Design review of a minibinder against an archaeal FeS cluster biogenesis protein

The target was an FeS cluster biogenesis domain-containing protein from an ANME-2 cluster archaeon, possibly just one domain of it.

Target sequence: MTELIVDDKAIAFIKAELKRANSPAARLFVTGGGCCQHLDIAVVEKEIARDIKHVKDGVTFHVEKYLDDNTFSLEITFDEKREVLSATINYKSC

Starting binder, 88 residues: GPADLRVELPDGSMEIVITEKGFLREYDKREGMVVLRQTGIQFETLRDLERYLRKIEEKIRSAKSERDLEIYKALREALLEKIERLKQ

The site comprised an exposed strand (target Asp40 to Val44), neighbouring Phe29, a helix bearing Glu17 and Arg20, and the segment from Lys81 to Leu85. The binder's fourth strand paired with that exposed strand through backbone hydrogen bonds. All structures and outcomes here are computed predictions, plausible but untested by experiment. Each trial made substitutions in the parent, the best binder up to that point.

Trial 1. After Met33→Gln, the binder was predicted to hold the target far more loosely than the parent did. Met33, on the fourth strand, had rested against target Phe29, Ala42 and Val44, and the variant had no reliable pose. Glutamine has similar reach, but its polar amide probably suited this hydrophobic patch poorly.

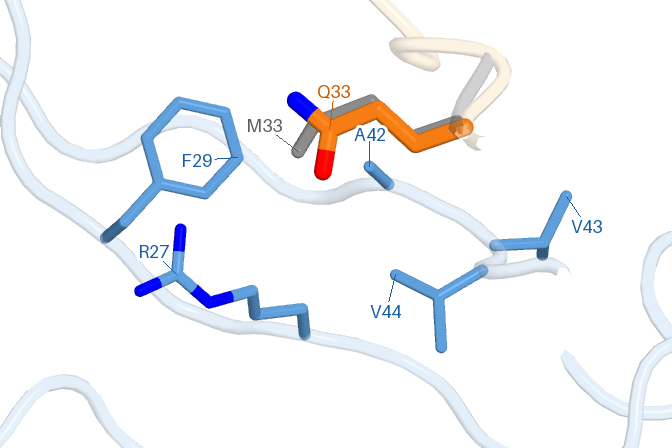
Met33→Gln near target Phe29, Ala42 and Val44, with the old side chain gray, the new one orange and target residues blue. In every panel, a dashed line is a polar contact in that particular model; some don't hold up in repeat predictions, and the text doesn't count them.

Trial 2. Compared with the parent, the binder carrying Arg6→Asp/Met33→Gly/Val35→Met/Gln38→Phe showed a large loss of predicted affinity. Arg6 had formed a salt bridge with target Glu17, Val35 had touched Asp40, and Gln38 had hydrogen-bonded to the Leu85 backbone. No dependable pose emerged. Removing the Met33 side chain could have contributed, but no substitution was isolated.

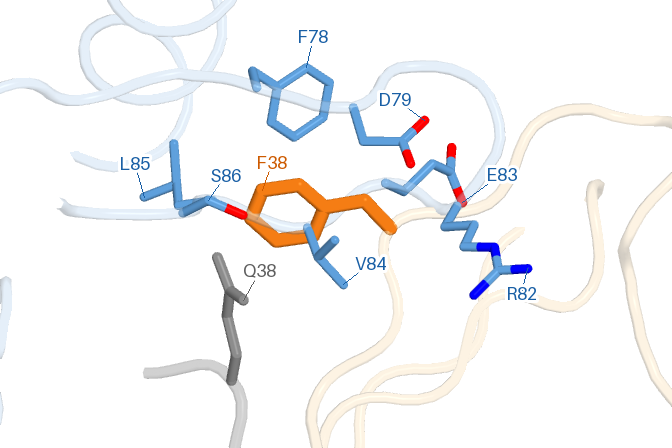
Gln38→Phe, overlaid on the parent's pose, near target Val84 and Leu85.

Trial 3. Carrying Arg25→Phe, the binder was impaired in predicted binding. From the third strand, Arg25 had hydrogen-bonded to the backbone of target Arg82 and Glu83. A phenyl ring cannot donate such bonds, which may explain the decline, though the variant's placement was uncertain.

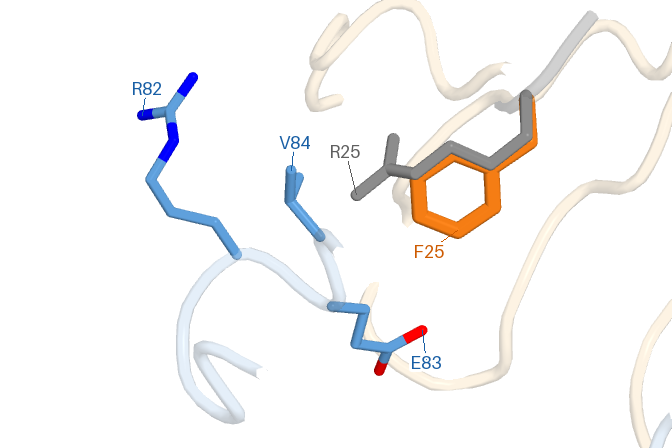
Arg25→Phe near target Arg82, Glu83 and Val84.

Trial 4. With Thr19→Ile, predicted binding went down sharply. Thr19, on the second strand, had hydrogen-bonded to target Glu83. The variant could not be placed with confidence, but isoleucine keeps threonine's branching while lacking its hydroxyl, so the carboxylate presumably lost a useful partner.

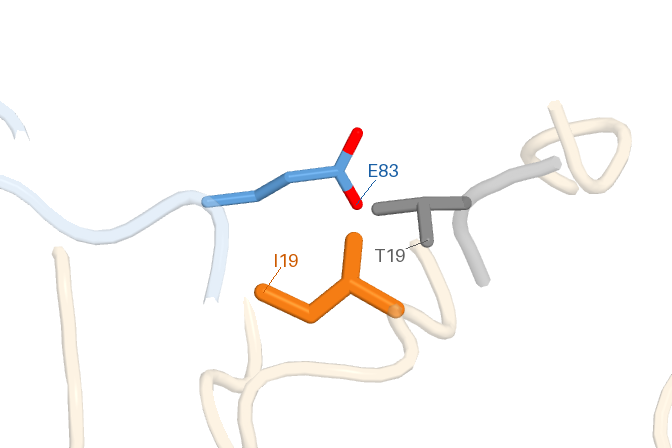
Thr19→Ile, overlaid on the parent's pose, beside target Glu83.

Trial 5. After Arg51→Glu, the binder was predicted to hold the target more tightly, and it became the parent. Neither residue at this first-helix position made steady contact with the target. Elsewhere, binder Phe23 gained contact with target Phe13, and Arg25 replaced Arg6 in bridging to Glu17 and lying near Arg20. The contacts did not explain how the distant charge reversal helped.

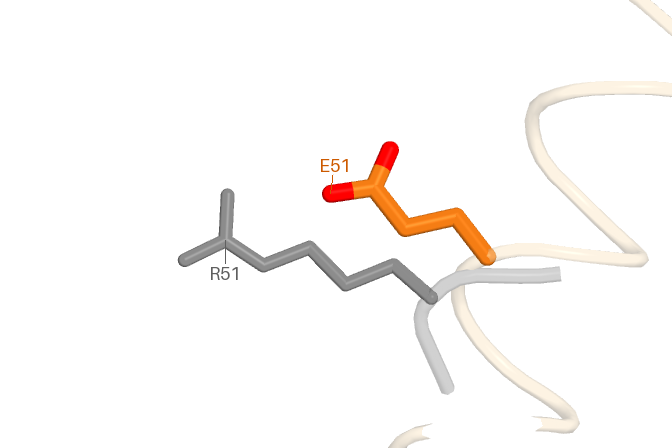
Arg51→Glu, with the earlier binder overlaid on the new pose and no target residue close enough to draw.

Trial 6. The binder carrying Glu8→Lys/Phe23→Thr/Val35→Ile showed a gain in predicted affinity over the parent, and all three were carried forward. Position 8 made no steady contact before or after. Thr23 gave up phenylalanine's contact with target Phe13 but added a hydrogen bond to Glu83, while the larger Ile35 reached Phe29 as well as Asp40. Either could have helped. Binder Glu15 also regained a salt bridge with target Arg20, and Arg25 lost its bridge to Glu17.

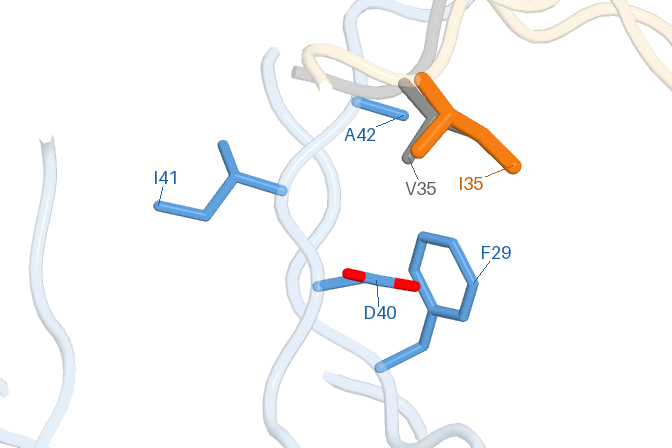
Val35→Ile near target Phe29, Asp40 and Ala42.

Trial 7. Carrying Thr23→Ser/Arg25→Ser/Ile35→Leu/Gln38→Arg, the binder was severely impaired in predicted binding, with no trustworthy pose. In the parent, Thr23 and Arg25 had both hydrogen-bonded to target Glu83, Ile35 had lain against Phe29 and Asp40, and Gln38 had bonded to the Leu85 backbone. Serine is probably too short to replace Arg25, but the four effects could not be separated.

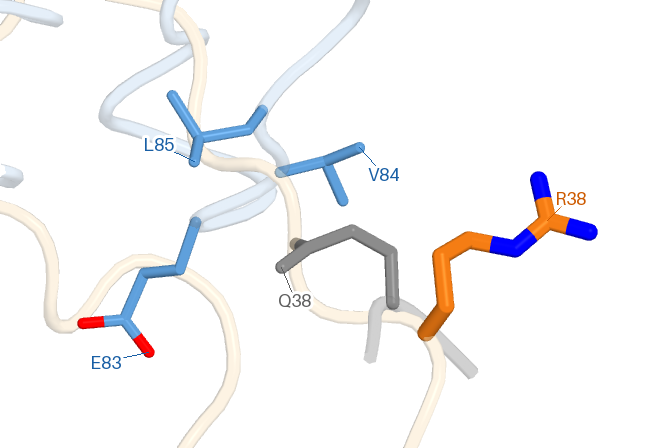
Gln38→Arg, overlaid on the parent's pose, near target Glu83, Val84 and Leu85.

Trial 8. With Lys21→Glu, predicted binding fell steeply. From a binder loop, Lys21 had hydrogen-bonded to the backbone of target Glu80 and lain against Glu83. Glutamate lost that bond and put a negative charge close to Glu83, and binder Thr19 stopped packing there too. Charge repulsion was a likely cause.

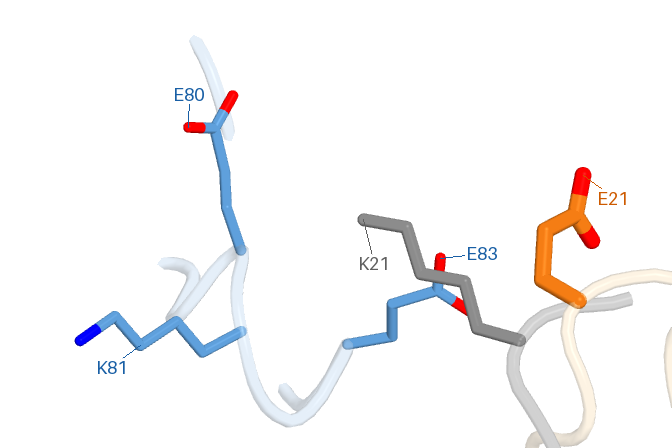
Lys21→Glu near target Glu80, Lys81 and Glu83.

Trial 9. After Leu36→Tyr/Gln38→His/Gln42→His, the modelled hold on the target was much looser than the parent's. Tyr36 kept the backbone bond to target Ile41, but its side chain met Phe13 and Leu85 instead of Glu17 and Ile41. His38 touched Val84 and lost the bond to the Leu85 backbone, while His42 lost the bond to the Lys81 backbone. The two missing loop bonds may have mattered, though the tyrosine could also have been responsible.

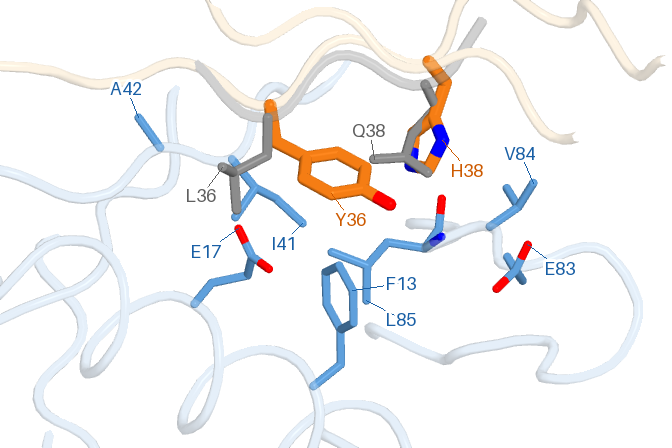
Leu36→Tyr and Gln38→His near target Phe13, Glu17, Ile41, Val84 and Leu85.

Trial 10. The binder carrying Met33→Tyr showed essentially no change in predicted affinity, and the parent was kept. Tyrosine covered the same target residues, Phe29, Ala42 and Val44, and binder Leu36 picked up Val43. The patch apparently accepted an aromatic ring without rewarding the extra bulk.

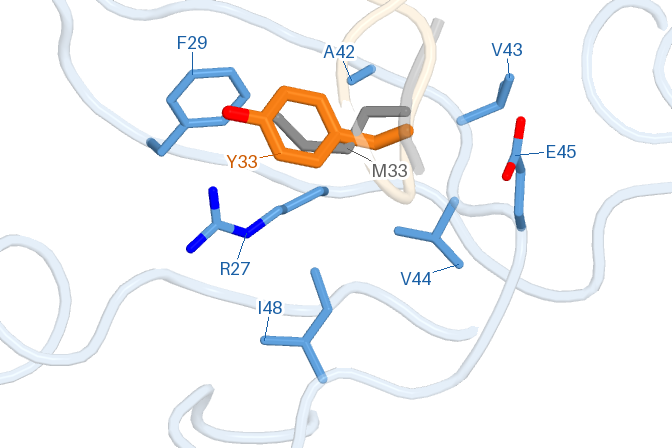
Met33→Tyr near target Phe29, Ala42 and Val44.

Trial 11. Carrying Glu15→Lys/Arg25→Thr/Tyr27→Phe/Met33→Phe, the binder was greatly impaired in predicted binding and had no well-defined pose. The substitutions reversed the charge paired with target Arg20, shortened the arginine that reached the Glu83 backbone, and removed the hydroxyl that had bonded to Glu17. Since tyrosine was tolerated at position 33, these polar changes seemed likelier causes than Phe33.

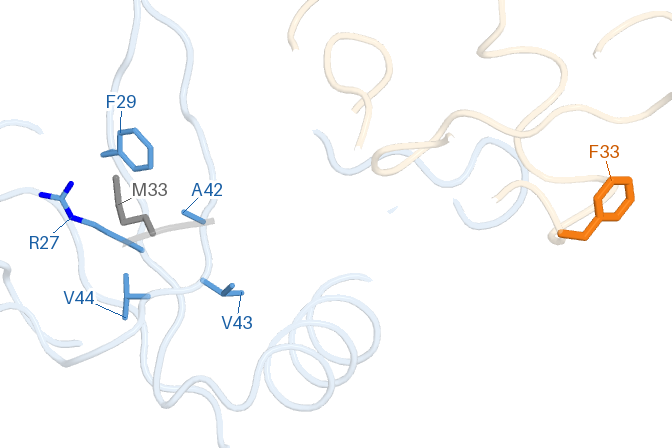
Met33→Phe, overlaid on the parent's pose, near target Phe29, Ala42 and Val44.

Trial 12. With Leu36→Gln, predicted binding dropped heavily. Leu36 had leaned on target Glu17 and Ile41 while pairing with the Ile41 backbone. Glutamine could in principle keep that pairing, so the loss of hydrophobic packing was the more plausible cause, although no reliable pose was available to confirm it.

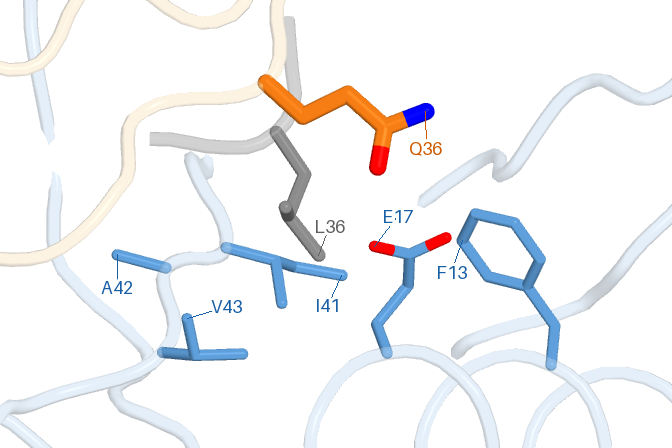
Leu36→Gln, overlaid on the parent's pose, near target Phe13, Glu17 and Ile41.

Trial 13. After Met33→Ile, the binder was expected to hold the target more loosely than the parent did. Isoleucine still touched target Ala42 and Val44 but no longer reached Phe29. Together with the glutamine and tyrosine results, this suggested that position 33 needed both length and a largely nonpolar surface.

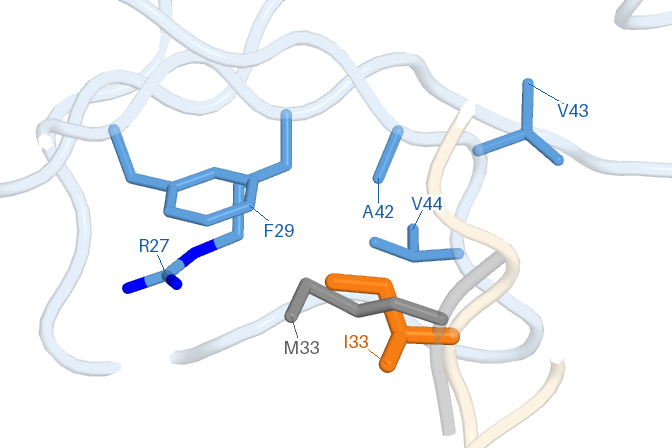
Met33→Ile near target Phe29, Ala42 and Val44.

Trial 14. Against the parent, the binder carrying Arg6→Gly/Lys21→Gln/Gly32→Lys/Val34→Ile showed a large loss of computed affinity. Arg6 had rested on target Arg20 despite their like charges, and Lys21 had engaged Glu80 and Glu83. Gly32 and Val34 had made backbone bonds to Glu45 and Val43. Neutralizing Lys21 or replacing the flexible loop glycine could have hurt, but with four changes and an uncertain pose, the cause remained open.

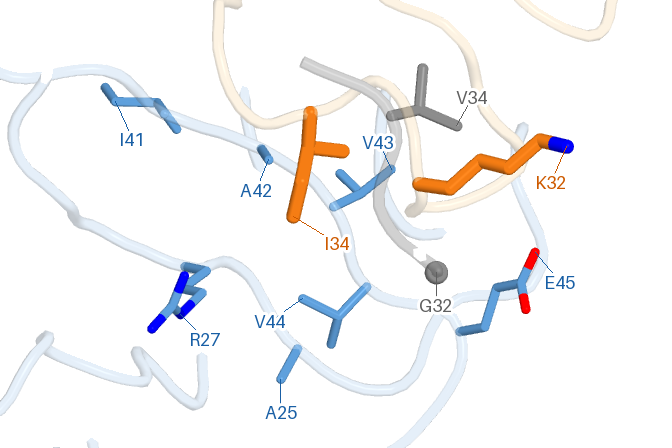
Val34→Ile and Gly32→Lys, overlaid on the parent's pose, near target Val43, Val44 and Glu45.

Trial 15. Carrying Gln42→Asn, the binder was strongly impaired in predicted binding. Gln42 had hydrogen-bonded from its loop to the backbone of target Lys81, whereas asparagine made no steady contact. The same amide, one carbon shorter, apparently could not span the gap. The salt bridge from binder Glu15 to target Arg20 also disappeared.

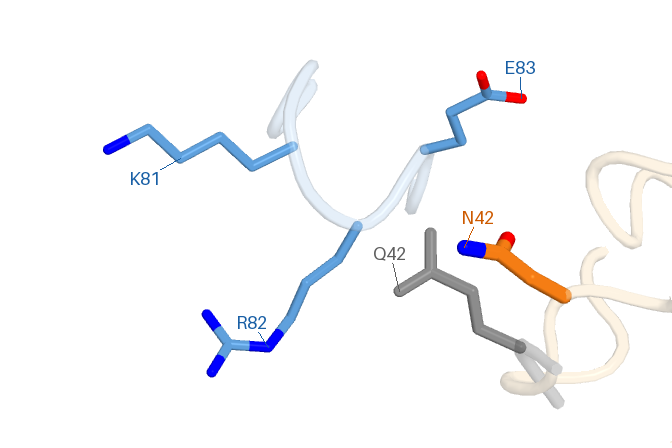
Gln42→Asn near target Lys81, Arg82 and Glu83.

Trial 16. With Glu26→Met/Asp28→Glu/Glu31→Asp/Arg85→Gln, predicted binding went up, and all four were kept. These positions, in the third strand, the following loop and the second helix, made no steady target contact before or after. Binder Ile35 gained target Ala42, and Leu36 traded its packing on Ile41 for Phe13. Those small shifts did not clearly explain the gain or single out a substitution.

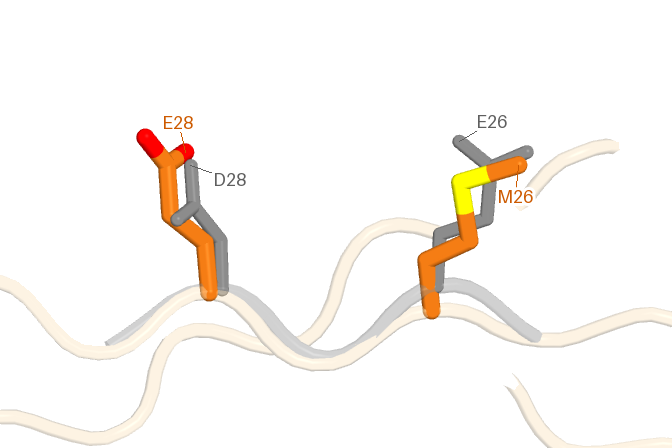
Glu26→Met and Asp28→Glu, with no target residue close enough to draw.

The best design combined the substitutions from trials 5, 6 and 16. It was predicted to bind far better than the starting binder, with a confidently modelled interface.

Final sequence: GPADLRVKLPDGSMEIVITEKGTLRMYEKRDGMVILRQTGIQFETLRDLEEYLRKIEEKIRSAKSERDLEIYKALREALLEKIEQLKQ

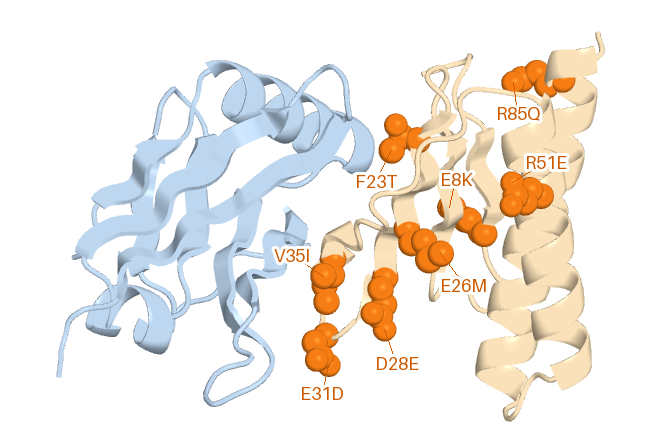
The final complex, with the target pale blue, the binder pale orange and side chains that differ from the start as orange spheres.

For this target, the predictions favored a binder strand paired through positions 32, 34 and 36 with target Glu45, Val43 and Ile41, and backed by hydrophobic side chains. Position 33 did best with methionine or tyrosine reaching target Phe29, and position 36 preferred leucine to glutamine. Ile35 also covered Phe29, though its benefit was never isolated.

Around target Glu80 to Leu85, the predictions favored hydrogen-bond donors of the right length: binder Thr19 for the Glu83 carboxylate, and Lys21, Arg25 and Gln42 for the backbone. Thr23 and Gln38 bonded here too but were changed only in combination. Binder Glu15, Tyr27 and Arg37 completed the interface against target Arg20, Glu17 and Asp40, with their individual value untested.

The changes to avoid, by these predictions, were an acid near target Glu83, nonpolar replacements for the donors at binder positions 19 and 25, a shorter side chain at 42, glutamine at 33 or 36, and a residue at 33 that falls short of Phe29.